User: The target is dUTP diphosphatase from Desulfosporosinus: MLEIDLPIKLPDSSLGFPFNKRPGQDAGYDLLSLTDKILWPFQKIKIPVNIQAIIPRGYFGRVTGRSGLSSQGIFIIPGTVDSGYTGIWQAITINLSFWPKRVKAGDRIAQMIMIPFAKVNFIPVDELPSTDRGDKGFMSSGV

The starting design is a 75-residue minibinder: SDSPEVIAAKRRIDAIAAEDGGKPAADPRNFSIAKLRKFIAAIEDLLEKLEDEDDLQAWKYSLKLHKQLLAKKEQ

The two are predicted to dock like this:
């Protein structure tokens, strides 16, 4: 299993660290809201979460939704936190329902996943080789 | 921070939404007119009990949206 050290700062030291329930099985670490907010129907807001970090080069932090909130119509727009960013992380949150949802400080509103990435060297070509998939549907594999 | 009465009123709203036998309850556009009227009445009851001003204003907005939907369905 790939393992890294992630230096972090907690904007609110009285709240807990990012955590997961099943270390080594769960990829996501729960992020806690720093503020008490109410989301009106169809409102989009940024909710600050209790983490600042020095992400090592070659990695980025993915801030994304938790399934329980998504089933209630509360979605997180997936965010990318680059290795140079040291500010307080934000969860861009949308209430896609007709009724209000309260978020309290300390609530698990999002999760972060630490993701390695490749450096890409683009090599232009005049034509692409044939493949089994070819040009079949951009999103043809999924629900 | 919710009072027992507010908790009970919110649970009643959830119960009415769930009456469609497991359908997602958050989308009143799929409610029958009868169900939507029952749901609106439950929101009005909740509004009588709410003390938190932010909750109150957000639920008033939600009520407005549900009433607009009902008016469209009844046309």
């Amino acid at each position: 299993m790939l393992e890294i050290d992630l230096p972090i700062k907690l904007p609110d030291s009285s709240l807990g660290f990012p955590f997961n329930k099943r270390p080594g099985q769960d990829a996501g670490y729960d992020l806690l809201s720093l503020t008490d907010k109410i989301l009106w129907p169809f409102q989009k807001i940024k909710i600050p979460v209790n983490i600042q970090a020095i992400i090592p080069r070659g990695y980025f932090g993915r801030v994304t939704g938790r399934s329980g909130l998504s089933s209630q119509g509360i979605f997180i727009i997936p965010g990318t936190v680059d290795s140079g960013y040291t500010g307080i992380w934000q969860a861009i949150t949308i209430n896609l329902s007709f009724w209000p949802k309260r978020v309290k400080a300390g609530d698990r509103i999002a999760q972060m996943i630490m993701i390695p990435f490749a450096k890409v060297n683009f090599i232009p070509v005049d034509e692409l080789p044939s493949t089994d998939r070819g040009d079949k549907g951009f999103m043809s594999s999924g629900v | 921070s919710d009072s027992p009465e507010v908790i009970a009123a919110k649970r009643r709203i959830d119960a009415i939404a769930a009456e469609d036998g497991g359908k997602p309850a958050a989308d009143p556009r799929n409610f029958s007119i009868a169900k939507l009227r029952k749901f609106i009445a439950a929101i009005e009851d909740l509004l009588e009990k709410l003390e938190d001003e932010d909750d109150l204003q957000a639920w008033k907005y939600s009520l407005k949206l549900h009433k607009q939907l009902l008016a469209k369905k009844e046309q």

Where do they meet?

Advisor: At a largely hydrophobic site, where two target loops present Trp40 and Pro41, and Phe98, Trp99 and Pro100. Ile38, Phe42 and Arg102 sit on adjoining strands. The binder covers this patch with helix 3, helped by helices 1 and 2 and the loop between them. Every structure and binding outcome here is computed, not measured. Each round mutates the template, meaning the best binder so far.

User: The first mutation is S62G, in helix 3. Ser62 hydrogen-bonds to the backbone of target Phe98 and touches Pro100. What happens?

Advisor: Predicted affinity is much lower, and the binder has no reliable placement. Glycine lacks the hydroxyl for that bond and tends to loosen helices, either of which could matter. The starting design stays the template.

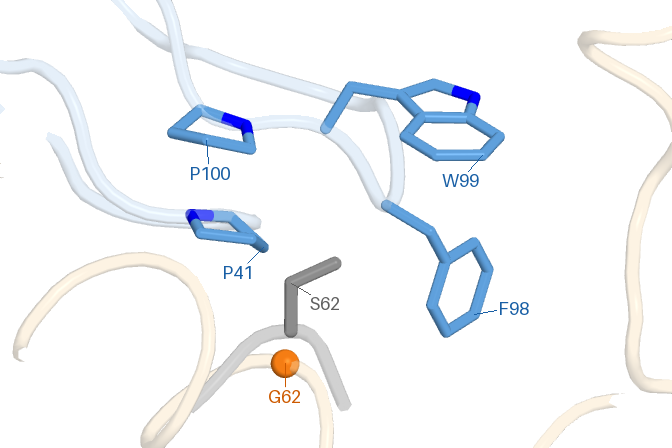
Close-up of S62G, with the old side chain gray, the new one orange, and target Pro41, Phe98, Trp99 and Pro100 blue. These views use one predicted model apiece and draw its polar contacts as dashes; a bond that most other predictions lack is treated as absent in the text.

User: What about R29F? Arg29, in the binder's loop, lies against target Phe98.

Advisor: That lowers predicted affinity and leaves the pose uncertain. A second ring might seem a natural partner for Phe98, but arginine's flexible chain and flat, charged tip may fit here better.

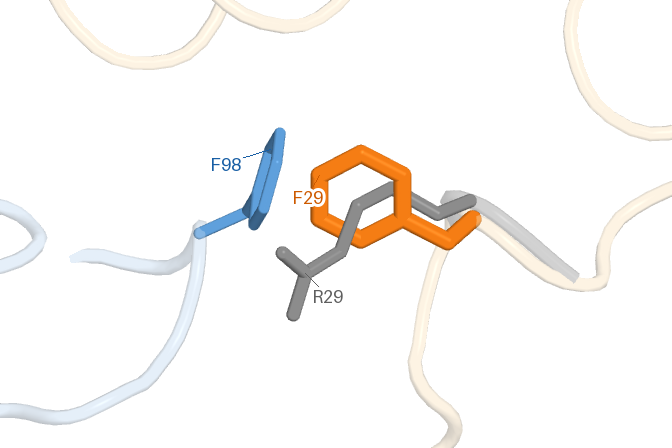
R29F beside target Phe98.

User: His66 in helix 3 also touches target Phe98. How does H66Y fare?

Advisor: Predicted affinity falls sharply, with no dependable model of the complex. Tyrosine is longer than histidine and may not fit the space beside Phe98.

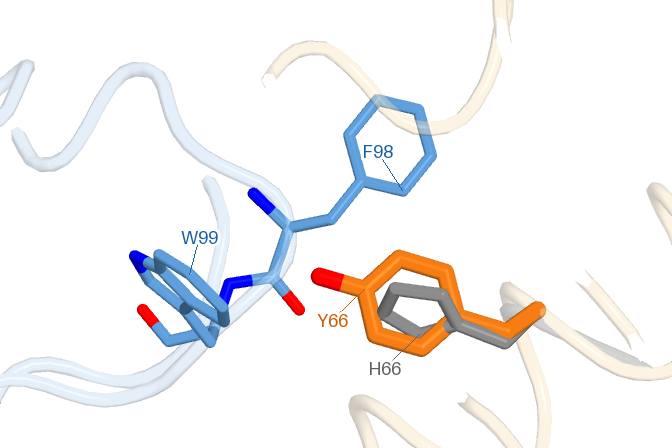
H66Y laid onto the earlier design's pose, with target Phe98 and Trp99.

User: Leu65, also in helix 3, contacts target Pro41, Phe42 and Phe98. What does L65N do?

Advisor: It gives far lower predicted affinity and an unresolved binding mode. Asparagine puts a polar amide among three nonpolar rings, probably a poor exchange for leucine.

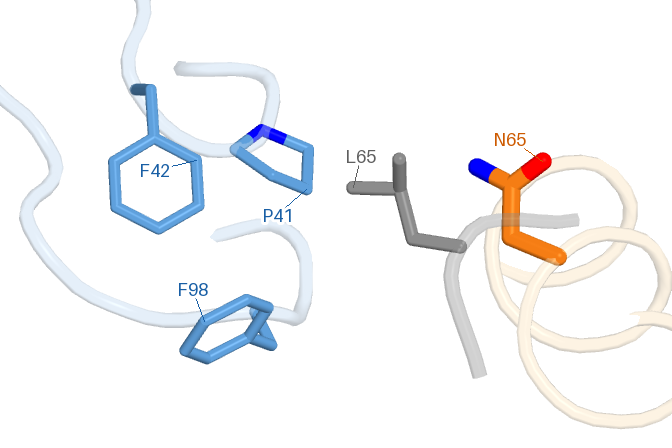
L65N with target Pro41, Phe42 and Phe98.

User: And L65M, replacing the same leucine against those three rings?

Advisor: Again predicted affinity is much lower, and the pose is unreliable. Methionine is hydrophobic too, so the position seems to need leucine's shape as well as its greasiness.

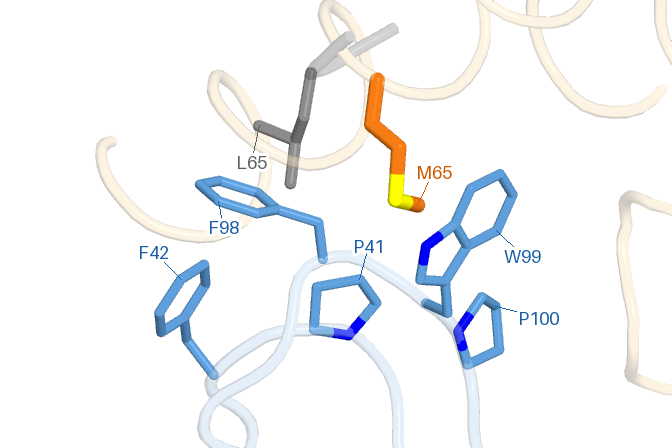
L65M among target Pro41, Phe42, Phe98, Trp99 and Pro100.

User: Next is Y61R. Tyr61, in helix 3, rests on target Trp40 and Pro41.

Advisor: Predicted affinity is lower. Arginine still reaches both residues, but binder Asp52 loses its salt bridge to target Arg102. A broad aromatic ring probably covers tryptophan and proline better than a slender, charged chain.

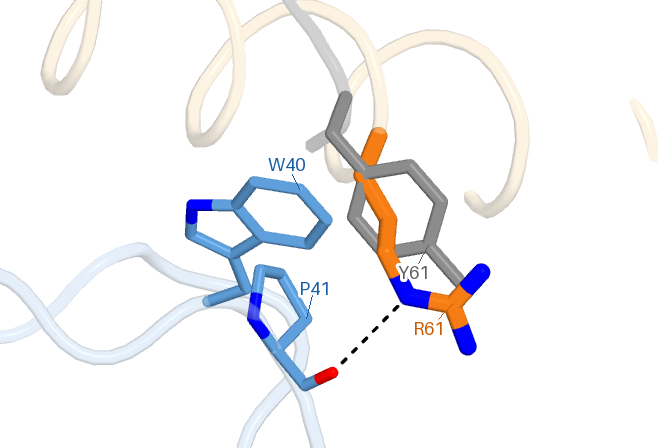
Y61R with target Trp40 and Pro41.

User: What does S62M do to the serine that bonds to target Phe98's backbone and touches Pro100?

Advisor: It brings a large drop in predicted affinity, with no trustworthy placement. Methionine cannot donate that hydrogen bond and may crowd the site. Taken with glycine, this suggests a need for a small side chain bearing a hydroxyl.

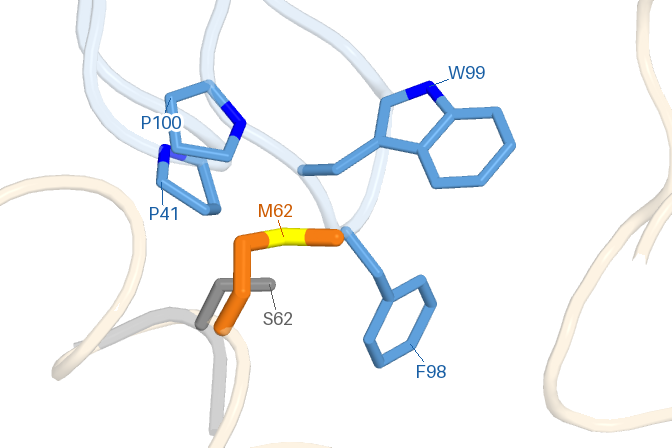
S62M laid onto the earlier design's pose, near target Pro41, Phe98, Trp99 and Pro100.

User: Back in the loop, Pro28 sits against target Phe98. How about P28S?

Advisor: Predicted affinity is higher, so P28S enters the template. Ser28 only grazes target Phe98 and Trp99. Meanwhile binder Asp52 loses its salt bridge to Arg102, and Leu65 loses touch with Phe42 and Phe98. These losses don't explain the gain, though removing proline may let the loop settle differently.

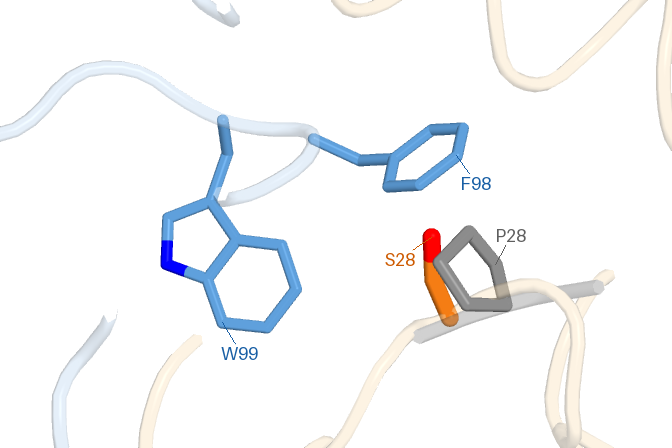
P28S near target Phe98 and Trp99.

User: On that template, what comes of Y61A, at the tyrosine covering target Trp40 and Pro41?

Advisor: Predicted affinity is far lower, and the model cannot place the binder with confidence. A methyl group presumably leaves most of that surface uncovered.

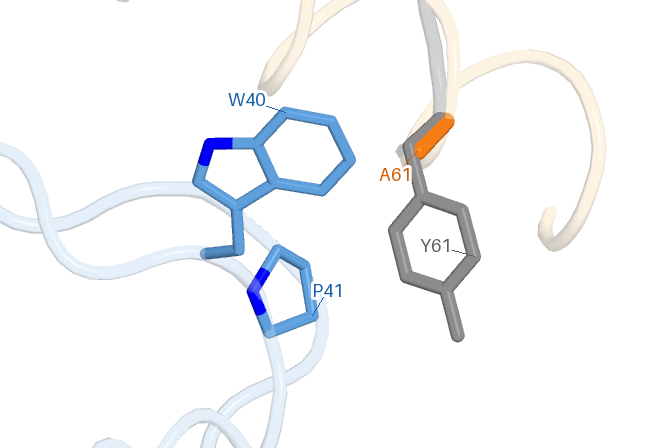
Y61A laid onto the earlier design's pose, with target Trp40 and Pro41.

User: Y61R comes up again, now alongside Ser28, replacing the same ring on target Trp40 and Pro41. What is the result?

Advisor: This time predicted affinity is much lower, and no reliable pose emerges. Arginine trails tyrosine in both backgrounds, which, together with alanine, points to the ring's importance.

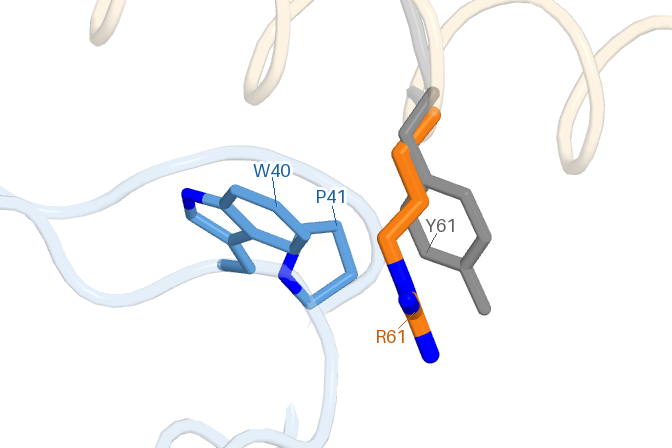
Y61R in the Ser28 background, with target Trp40 and Pro41.

User: Asp27, in the binder's loop, just brushes target Phe98. What about D27V?

Advisor: Predicted affinity drops steeply, and the pose becomes doubtful. So faint a contact hardly explains that. Aspartate often stabilizes turns by bonding to nearby backbone, which valine's side chain cannot do.

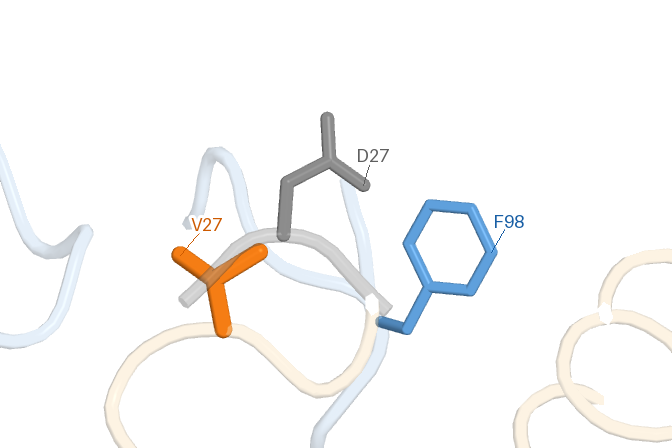
D27V beside target Phe98.

User: Lys23, in the same loop, has no lasting contact with the target. What does K23P do?

Advisor: It raises predicted affinity and joins P28S in the template. Pro23 makes no lasting contact either, but binder Ser28 now rests against target Phe98. Proline restricts the backbone, so it may hold the loop in a shape suited to the site.

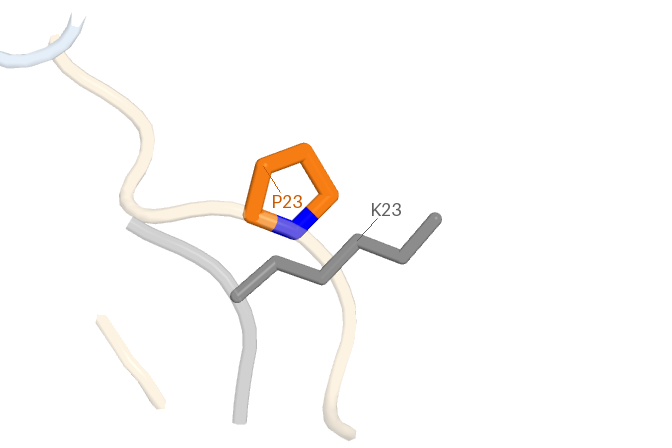
Close-up of K23P, with no target residue near enough to be drawn.

User: In this template Asp27 lies against target Phe98. How does D27Q turn out?

Advisor: Predicted affinity is lower. Gln27 has no stable contact with the target, and binder Ala26 loses both its contact with Ser97 and its backbone hydrogen bond to Phe98. Binder Asp52 regains its salt bridge to Arg102, evidently without compensating. As with valine, the inference is that aspartate helps shape the loop.

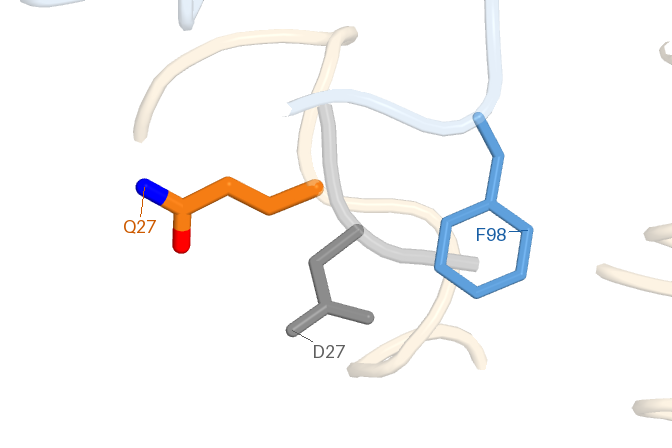
D27Q beside target Phe98.

User: Near the binder's N-terminus, Asp2 forms a salt bridge with target Arg102. And D2E?

Advisor: Predicted affinity is essentially unchanged, so the template keeps Asp2. Glutamate preserves the bridge, although binder Ser28 slips off target Phe98. Either acid seems able to reach from this loop position.

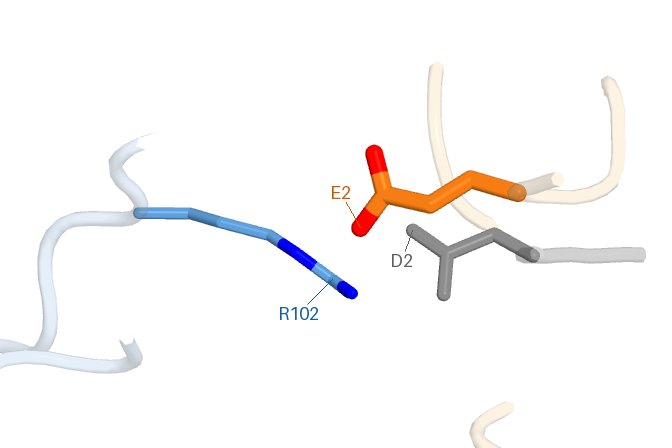
D2E with target Arg102.

User: Phe39, in helix 2, meets target Trp99. What follows from F39K?

Advisor: Much lower predicted affinity, with the binder's position left uncertain. Lysine probably removes part of the hydrophobic seat for Trp99 and puts a charge in its place.

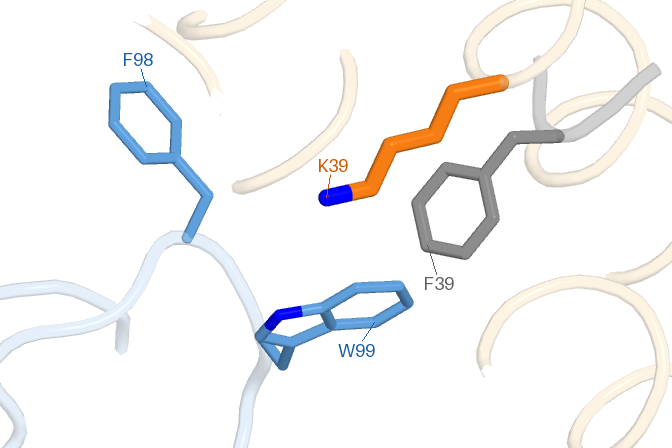
F39K near target Phe98 and Trp99.

User: Leu65 now contacts only target Pro41. What does L65V give?

Advisor: Predicted affinity is far lower, without a convincing pose. Valine is shorter and less comfortable in a helix. All three substitutions suggest that leucine's particular reach and shape matter, even with fewer contacts.

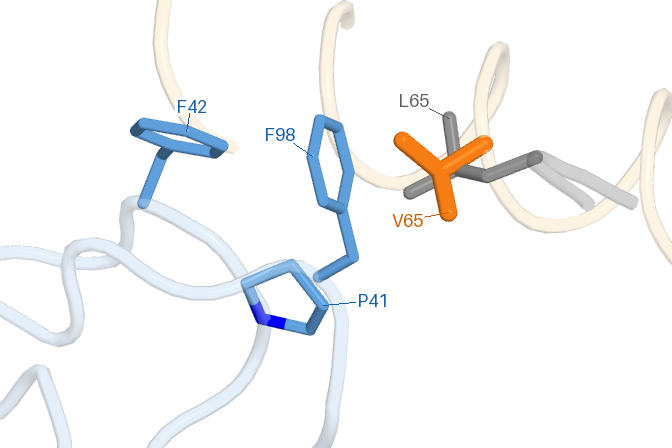
L65V with target Pro41, Phe42 and Phe98.

User: Ala58, in helix 3, touches target Trp40 and Pro100. How does A58R do?

Advisor: Predicted affinity falls a long way, and the complex is poorly defined. The helix seems to approach the target too closely here to admit a long, charged side chain.

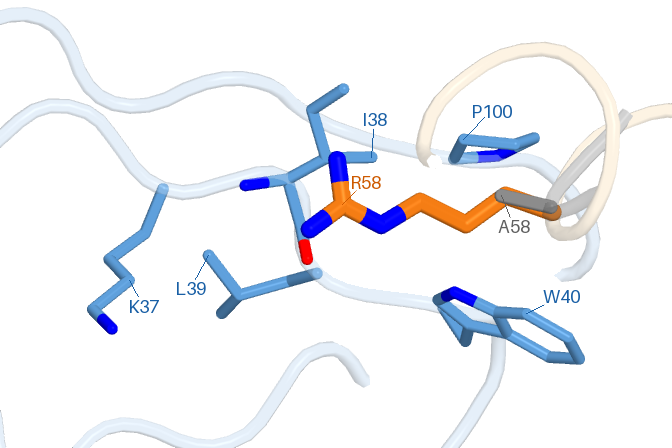
A58R laid onto the earlier design's pose, near target Ile38, Trp40 and Pro100.

User: And A58L, at that same alanine by target Trp40 and Pro100?

Advisor: It too has much lower predicted affinity and no secure placement. Leucine is uncharged, so bulk is the likely problem shared with arginine.

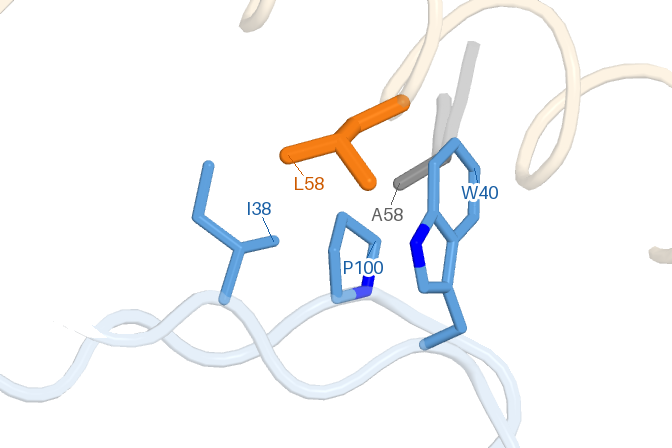
A58L with target Ile38, Trp40 and Pro100.

User: Asp55, in helix 3, touches target Ile38 in the current template. What about D55E?

Advisor: Predicted affinity is higher, and the template takes the mutation. Glu55 keeps the Ile38 contact and forms a salt bridge with target Arg102, which Asp55 had in the starting design but has since lost. The extra methylene probably brings the charge back within reach.

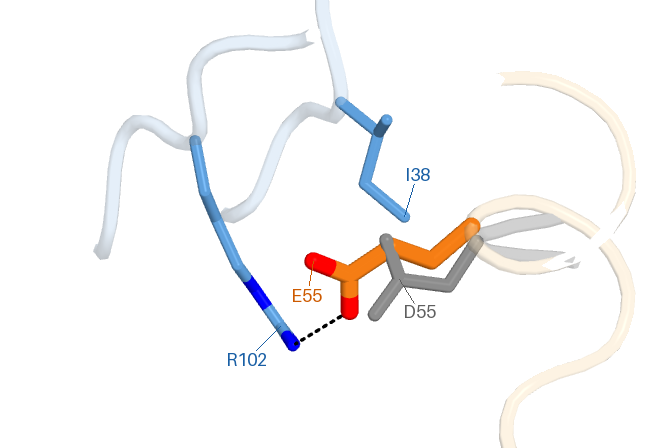
D55E with target Ile38 and Arg102.

User: Which design is best overall?

Advisor: The one carrying P28S, K23P and D55E. Its predicted affinity is much higher than the starting design's, and its interface is modelled with confidence.

Its sequence is: SDSPEVIAAKRRIDAIAAEDGGPPAADSRNFSIAKLRKFIAAIEDLLEKLEDEDELQAWKYSLKLHKQLLAKKEQ

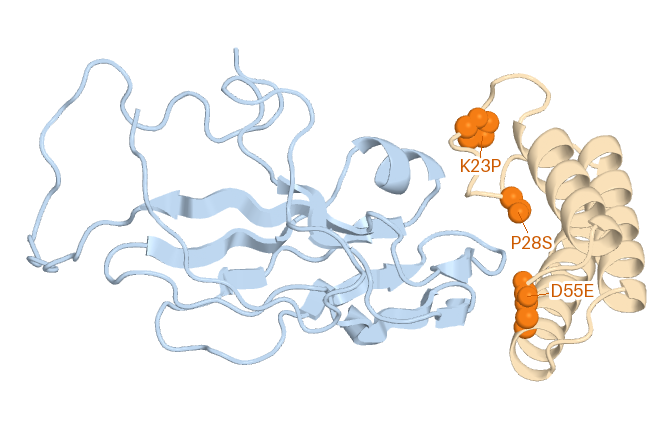
The whole final complex, with the target pale blue, the binder pale orange, and side chains that differ from the start as orange spheres.

User: So what does this target want from a binder?

Advisor: The predictions favor a close fit along helix 3. That means a small Ala58 against target Trp40 and Pro100, an aromatic Tyr61 over Trp40 and Pro41, Ser62's hydroxyl at the Phe98 backbone, Leu65 on Pro41, and a compact His66 beside Phe98. Target Trp99 gets a hydrophobic seat from binder Ala17, Phe31, Phe39 and Trp59, though only Phe39 is tested.

In the binder's loop they favor Pro23, Asp27, Ser28 and Arg29, with Ala26 bonding backbone to backbone with target Phe98. Target Arg102 suits acidic partners: glutamate at binder position 55 and either acid at position 2. Binder Lys10 places a like charge near that arginine, with untested effect.

They argue against bulk at binder positions 58, 62 and 66, trimming Tyr61 or Ser62, positive charge at 39 or 61, valine or glutamine at 27, and phenylalanine at 29. Even hydrophobic substitutes for Leu65 lower predicted affinity, so shape appears to count as much as chemical class.